Student: The target is a DUF4352 domain-containing protein from Thermoactinomycetaceae.

Target sequence: MARTAIPVDSPTTNGILLQVDTTIDQTNGMEFTNTGREVLLVENTGTGALTVTLDYAPDRFGRDGQKSVTLQEGETKVIGPFDRDLYNQNNKVYVDFDAATGNVAVVKVLL

Starting minibinder: SPPKKFEVYLFEVKNEEEAKKKAEELAKKKGIKRVPFSKMDPSKPQVVELKPPKEEGAKPPLHAFIFVGGALLAIFLPN

Backbone model:
Amino acid sequence: MARTAIPVDSPTTNGILLQVDTTIDQTNGMEFTNTGREVLLVENTGTGALTVTLDYAPDRFGRDGQKSVTLQEGETKVIGPFDRDLYNQNNKVYVDFDAATGNVAVVKVLL
Amino acid sequence: SPPKKFEVYLFEVKNEEEAKKKAEELAKKKGIKRVPFSKMDPSKPQVVELKPPKEEGAKPPLHAFIFVGGALLAIFLPN
Repeated sequence: MARTAIPVDSPTTNGILLQVDTTIDQTNGMEFTNTGREVLLVENTGTGALTVTLDYAPDRFGRDGQKSVTLQEGETKVIGPFDRDLYNQNNKVYVDFDAATGNVAVVKVLL
Repeated sequence: SPPKKFEVYLFEVKNEEEAKKKAEELAKKKGIKRVPFSKMDPSKPQVVELKPPKEEGAKPPLHAFIFVGGALLAIFLPN
């Protein structure tokens, strides 16, 4: 099944109101377009720990690794940026979660 | 419950010193007494926690000030 896309927002000097209304899709996993200038915001809305797992791109031998970040109850974290050579698969970063109780957003930090 | 709304600002800054000065200006406007300042290296992803209030007195909003790639990213969850 296709991964759920996280929209990418671009803030300005006047600011934006970033609504964190993209609910975690644990079942399908999630993805976001990555140019190397994006950061991922994650909010844990559950009562237990939430682990965020970002896939590295496979190397030329098909081996890969992962970066994992854990959020305790009520935490909000910003993760990134993501080196394209290390993370990009089909111009996207693939991210998975071990719970469905959270919200995400992606922000581009390009000026 | 309604979705959380973050105020997110992006400023072009020439260097880390300019980023810190801008973060201090924004923090003053938001009533934040301690200015947490983080630097993200584009080649090595980092993790920045938006700070819960720990100081006595008026609680500052949840916030982060991040210098990354020639920009200051300022994030607030308004009170």

Tutor: Every structure and binding outcome here is a computed prediction, not a measurement.

Student: What does Leu10Tyr + Val47Ile + Leu50Ile + Ala71Phe do to the binder?

Tutor: Leu10 rests on target Pro11, Val109 and Leu111, Val47 on Val69, Lys77 and Ile79, and Leu50 on Thr76; Ala71 grazes Val109. The variant is predicted to impair binding severely, with no reliable pose. Added bulk may crowd the interface, but no single mutation can be blamed.

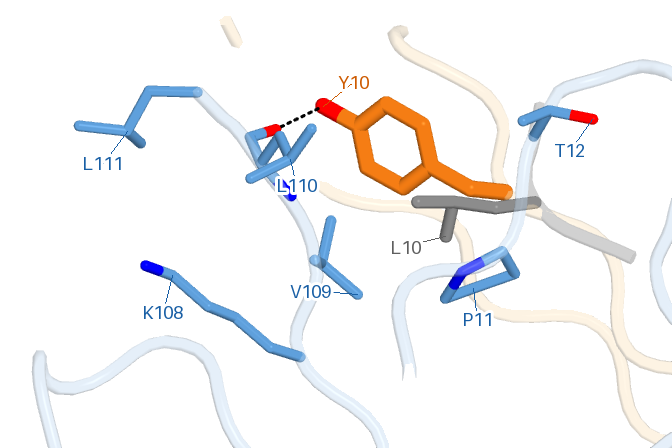
Leu10Tyr near target Pro11, Val109 and Leu111, with the old side chain gray, the new orange and target residues blue. Dashes in these pictures mark polar contacts in a single prediction; the text follows the consensus of the predictions, so the two can differ.

Student: And Lys5Asn + Tyr9His?

Tutor: Lys5 touches target Gln19, and Tyr9 touches Asn14 and Gly15. The modelled interface is about as good. Asn5 moves to target Leu17 and His9 keeps Gly15, suggesting neither original side chain is essential. The start remains our reference.

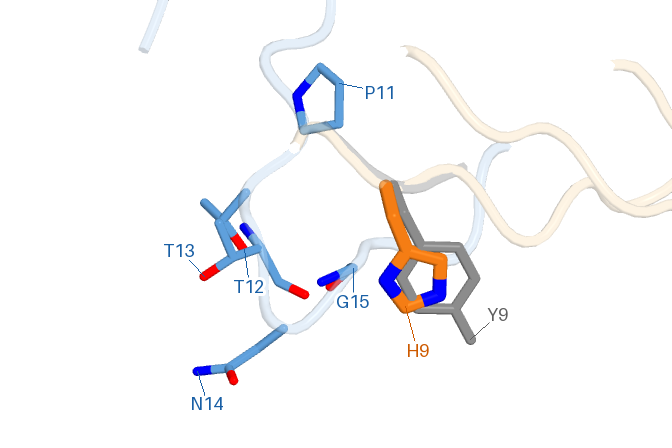
Tyr9His near target Asn14 and Gly15.

Student: What about Ser43Asp + Gly69Ala?

Tutor: Ser43 brushes target Asp83, while Gly69 has no lasting contact. The modelled interface deteriorates sharply, and placement becomes uncertain. Two aspartates may repel, or the binder's loop may need glycine's flexibility.

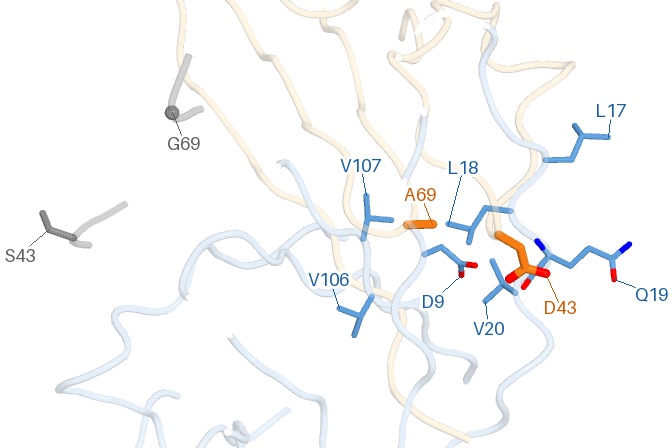
Gly69Ala and Ser43Asp overlaid on the reference pose, with target Leu17, Leu18 and Val107.

Student: Tyr9Phe alone?

Tutor: Tyr9 lies against target Asn14 and Gly15. Removing its hydroxyl is predicted to be tolerated, without gain. Phe9 keeps both contacts, so the hydroxyl seems dispensable.

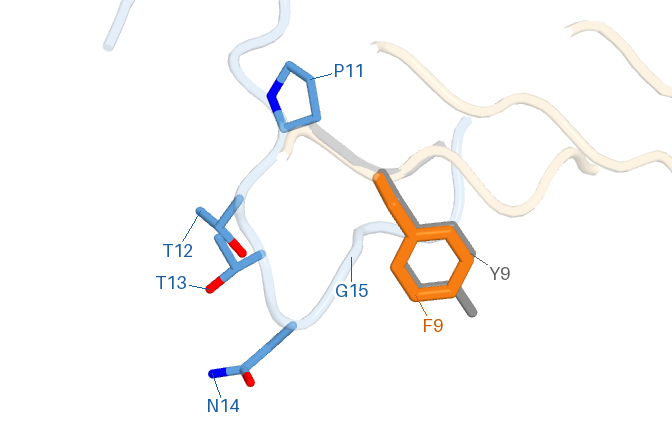
Tyr9Phe beside target Asn14 and Gly15.

Student: How does Tyr9Ile + Glu12Asp + Pro45Arg + Leu73Lys fare?

Tutor: Besides Tyr9's contacts, Glu12 meets target Leu111, Pro45 meets Gly80, Phe82 and Tyr87, and Leu73 meets Val109. This is predicted to impair binding. The pose shifts: Arg45 and Lys73 disengage, Ile9 keeps only target Gly15, and Asp12 hardly reaches Leu111. Charges probably suit those two nonpolar contacts at 45 and 73 poorly.

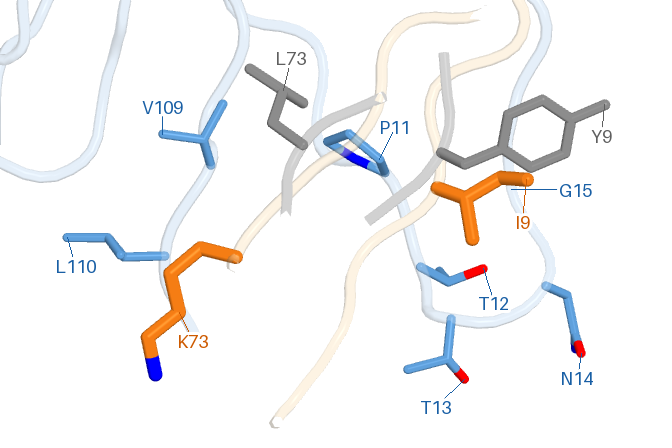
Tyr9Ile and Leu73Lys with target Gly15 and Val109.

Student: Pro45Ile + Glu49Ile?

Tutor: Pro45 sits by target Phe82; Glu49 touches Lys77 and the like-charged Glu75. The pair is predicted to be very damaging, leaving no dependable pose. Any relief of repulsion seems outweighed, perhaps by losing the charge beside target Lys77 or by isoleucine's branched shape.

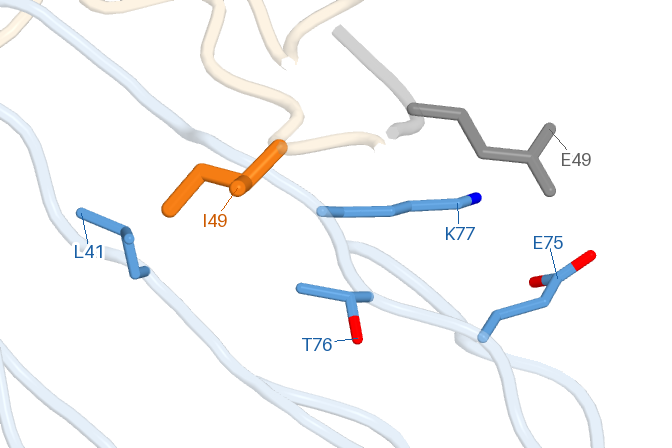
Glu49Ile overlaid on the reference pose, near target Glu75 and Lys77.

Student: Tyr9Phe + Ser43Asn + His63Pro + Val68Leu?

Tutor: Tyr9 touches target Asn14 and Gly15, Ser43 grazes Asp83, His63 has no steady partner, and Val68 contacts Pro81 and Val109. The modelled interface deteriorates badly, with no clear placement. Tyr9Phe was neutral alone, so suspicion falls elsewhere: proline, lacking a backbone NH, could disrupt the binder strand containing position 63.

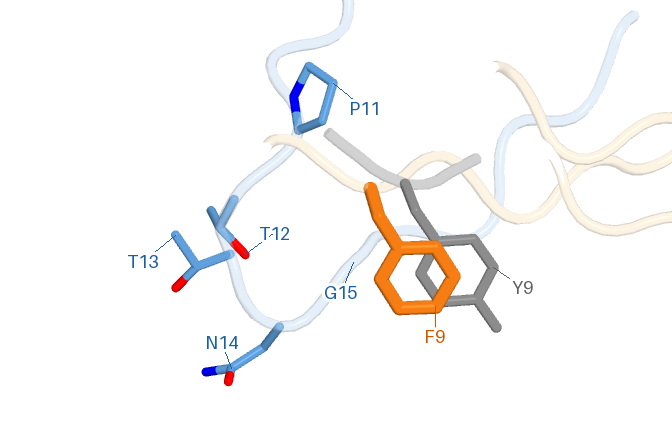
Tyr9Phe with target Thr13, Asn14 and Gly15.

Student: What happens with Gln46Phe + Leu73Tyr?

Tutor: Gln46 forms a backbone hydrogen bond with target Gly80, and Leu73 leans on Val109. Together the mutations are predicted to impair binding greatly. No trustworthy pose emerges; either ring might be too large.

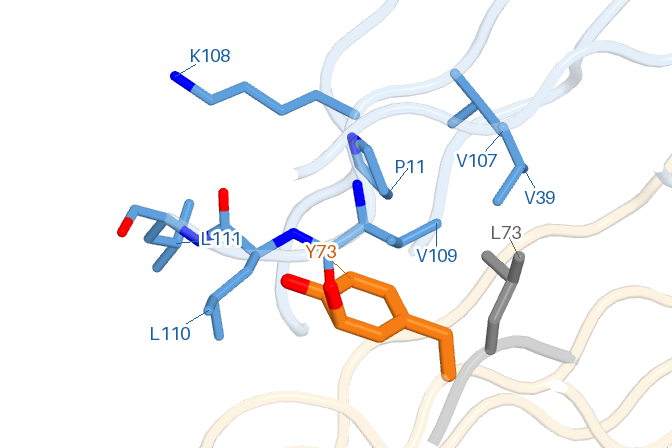
Leu73Tyr near target Val107 and Val109.

Student: Lys5Thr + Phe6Met?

Tutor: Lys5 touches target Gln19; Phe6 rests on Val20 and hydrogen-bonds to Leu18 through the backbone. The modelled interface holds level. Thr5 touches target Leu17, while Met6 keeps both contacts and adds Leu41. A flexible hydrophobic chain apparently substitutes for the ring.

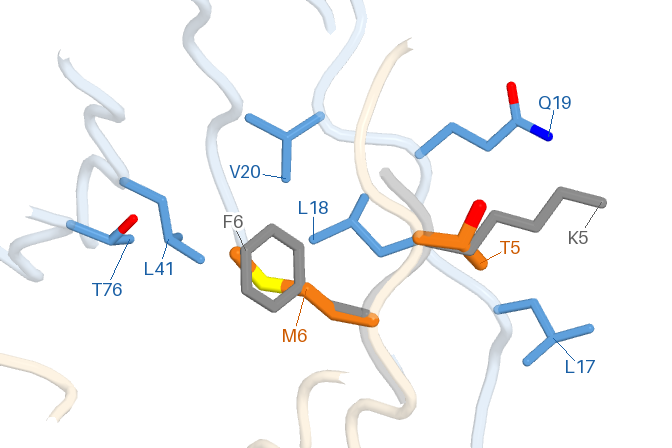
Phe6Met and Lys5Thr with target Leu17, Val20 and Leu41.

Student: Pro42Ala + Leu50Gln?

Tutor: Pro42 skims target Pro81, and Leu50 has both packing and a backbone bond with Thr76. This variant is predicted to be damaging. Ala42 gains a backbone bond to target Asp83, but Gln50 retains only its backbone bond, and binder Met40 and Val47 lose target Val78 and Ile79 respectively. The lost packing plausibly costs more.

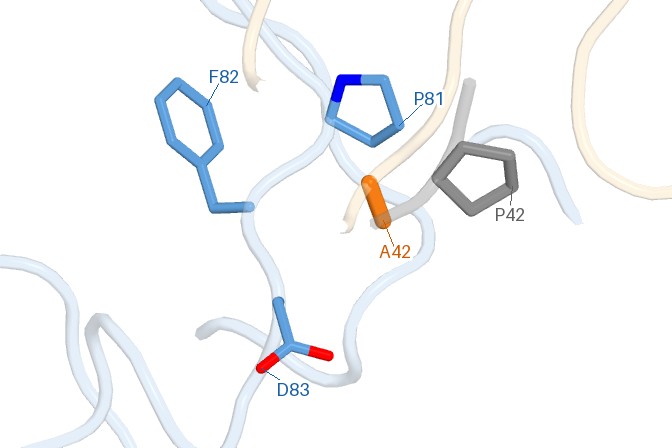
Pro42Ala beside target Pro81 and Asp83.

Student: And Ile75Asn?

Tutor: Ile75 nestles against target Leu41. The modelled interface deteriorates, and the pose is uncertain. A polar amide probably cannot replace that hydrophobic contact.

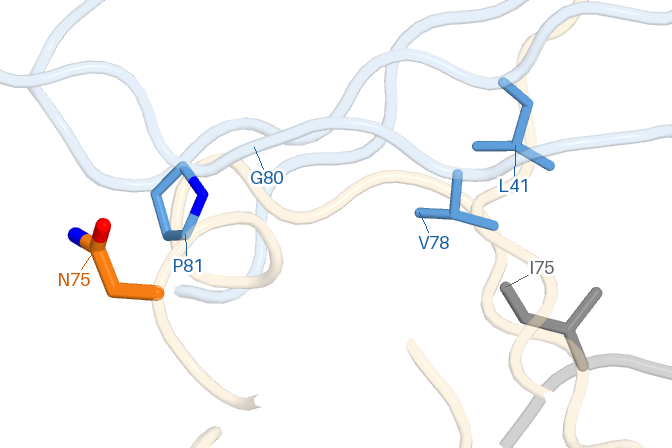
Ile75Asn overlaid on the reference pose, near target Leu41 and Val78.

Student: Ser43Tyr + Gly70Tyr?

Tutor: Ser43 just reaches target Asp83, and Gly70 has no stable contact. The pair is predicted to improve binding and becomes the reference. Neither tyrosine adds a contact, but binder Leu10 gains target Leu110 and binder Leu50 gains Val78. The benefit may be indirect, and neither mutation is isolated.

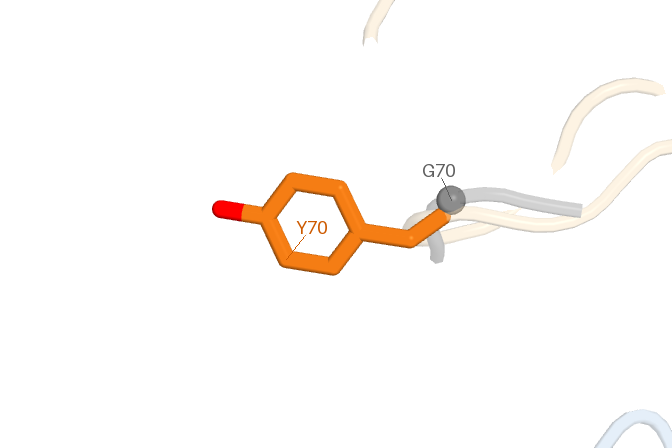
Gly70Tyr, with no target residue close enough to draw.

Student: Leu10Asp + Asp41Ser?

Tutor: Leu10 now contacts target Pro11, Val109, Leu110 and Leu111; Asp41 brushes Pro81. This is predicted to be highly damaging, with no settled pose. Pushing a charge into that hydrophobic cluster is the likelier cause.

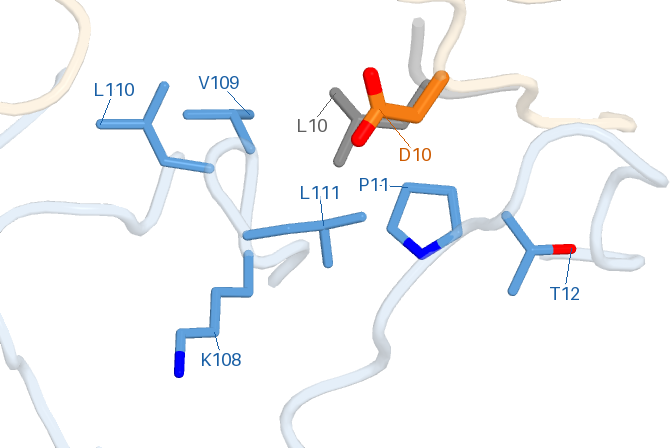
Leu10Asp among target Pro11, Val109, Leu110 and Leu111.

Student: Lys4Tyr + Leu73Ser?

Tutor: Lys4 makes a salt bridge with target Glu43 and a backbone bond with Val20, while Leu73 covers Val109. The modelled interface deteriorates steeply, and no convincing pose remains. Losing either the charge pair or the nonpolar cover could explain it.

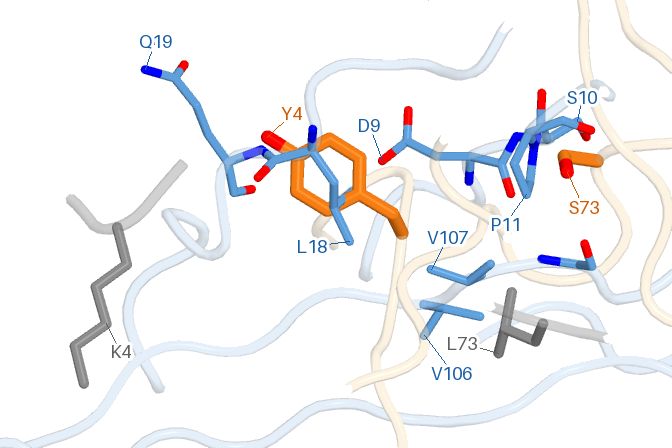
Lys4Tyr and Leu73Ser overlaid on the reference pose, with target Pro11, Leu18 and Val107.

Student: What about Pro42Val?

Tutor: Pro42 has only a glancing contact with target Pro81. Valine is predicted to be tolerated. It sits more fully against that residue, but without clear benefit, so the reference stays.

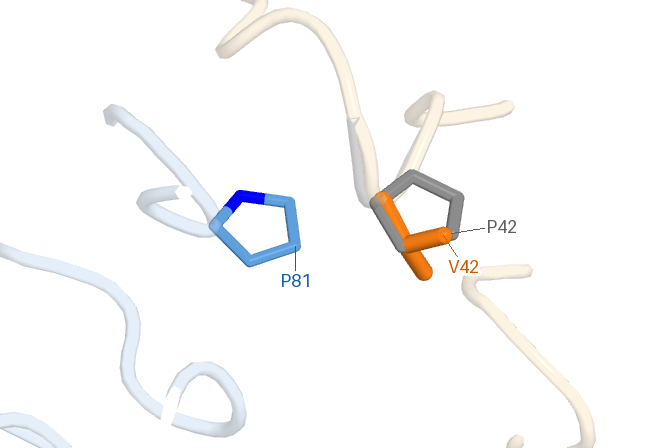
Pro42Val beside target Pro81.

Student: Met40Gln?

Tutor: Met40 lies across target Val78, Ile79, Gly80 and Pro81. Glutamine is predicted to impair binding heavily, leaving the pose unresolved. It is similar in size but polar, so this patch appears to need a hydrophobic partner.

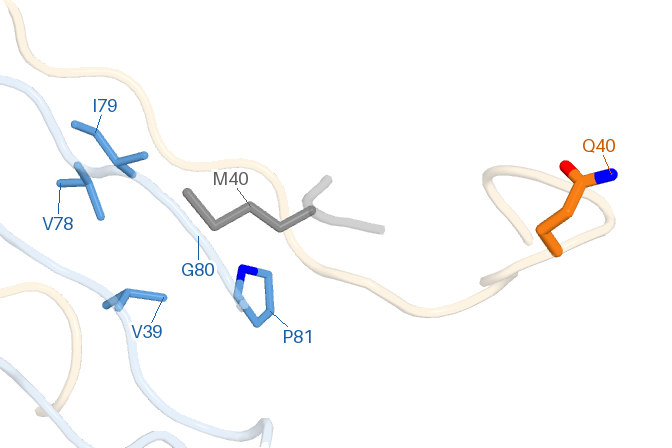
Met40Gln overlaid on the reference pose, near target Val78 and Pro81.

Student: Pro42Lys?

Tutor: Again, Pro42 only skims target Pro81. The modelled interface deteriorates drastically, without a credible pose. So faint a contact hardly explains this, though valine's tolerance points to lysine's charge or length.

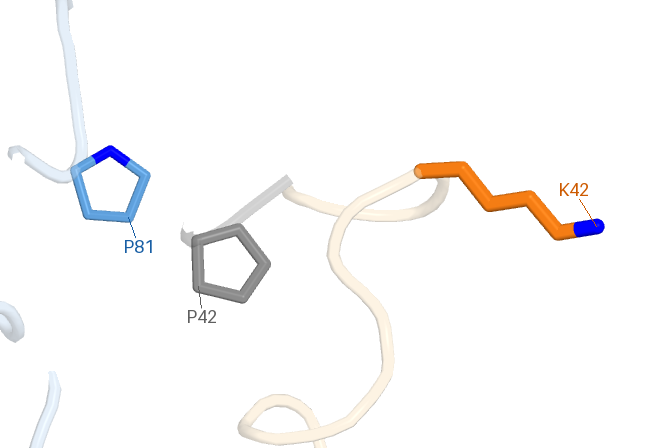
Pro42Lys overlaid on the reference pose, beside target Pro81.

Student: And Pro45Leu?

Tutor: In the reference, Pro45 touches target Lys67, Gly80, Phe82 and Tyr87. Leucine is predicted to be advantageous and is carried forward. It contacts target Lys67, Ile79 and Phe82, although binder Val68 loses Pro81. Its reach probably suits this largely nonpolar patch. The earlier isoleucine branches differently and came with Glu49Ile, so hydrophobicity alone guarantees nothing.

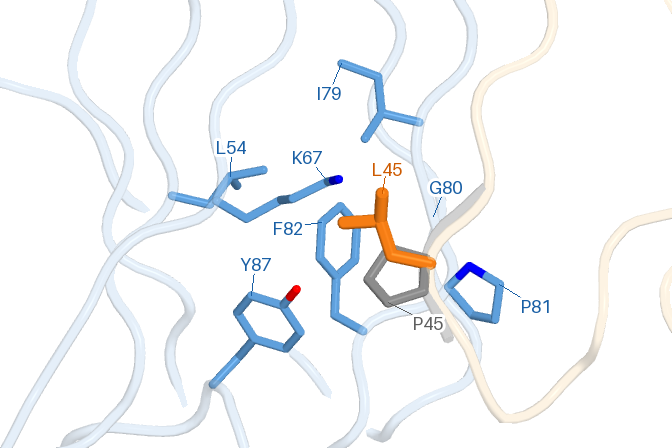
Pro45Leu with target Lys67, Ile79 and Phe82.

Student: How about Asn15Ser + Gln46Asn + Pro60Glu + Val68Asp?

Tutor: Gln46 has its backbone bond to target Gly80; the other three currently lack steady contacts. The modelled interface improves greatly, making this the new reference. Asn46 adds a second hydrogen bond to target Gly80's backbone, and Asp68 touches Leu110, while Ser15 and Glu60 stay clear and a few contacts elsewhere disappear. The shorter amide may secure the strand pairing, but the credit cannot be divided.

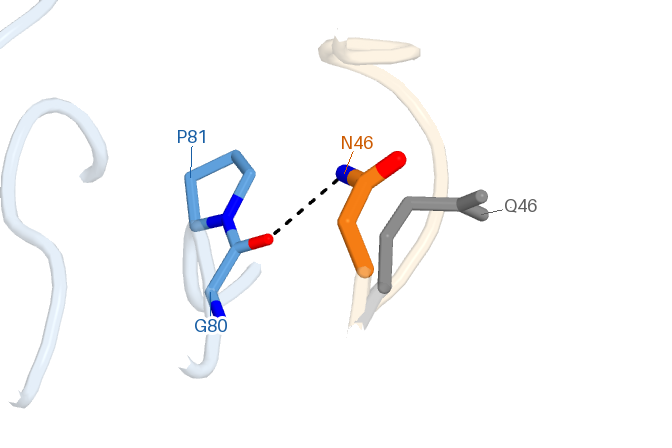
Gln46Asn near target Gly80 and Pro81.

Student: Which design is best overall?

Tutor: That last one, carrying Asn15Ser + Ser43Tyr + Pro45Leu + Gln46Asn + Pro60Glu + Val68Asp + Gly70Tyr. Its predicted interface is confident and far better than the start's.

Final sequence: SPPKKFEVYLFEVKSEEEAKKKAEELAKKKGIKRVPFSKMDPYKLNVVELKPPKEEGAKEPLHAFIFDGYALLAIFLPN

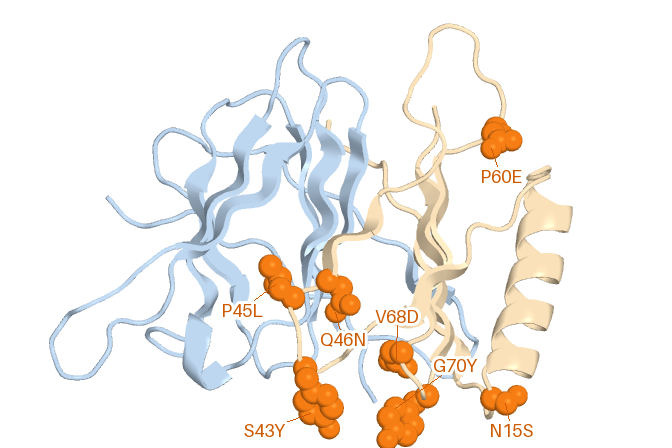
The final complex, with the target pale blue, the binder pale orange and side chains differing from the start as orange spheres.

Student: So what does this target want?

Tutor: The predictions favor backbone pairing of binder positions 46, 48 and 50 with target Gly80, Val78 and Thr76, surrounded by hydrophobic packing. Single mutations support methionine at binder position 40 by target Pro81, leucine at 45 by Ile79 and Phe82, and isoleucine at 75 by Leu41. Combined mutations suggest, less firmly, keeping binder Leu10 and Leu73 against target Val109 and Leu50 against Thr76, and using asparagine at 46.

Binder positions 5, 6 and 9 accept some variation. Avoid polar replacements at 40 and 75 and lysine at 42, and be wary of charges or large rings at 10 and 73.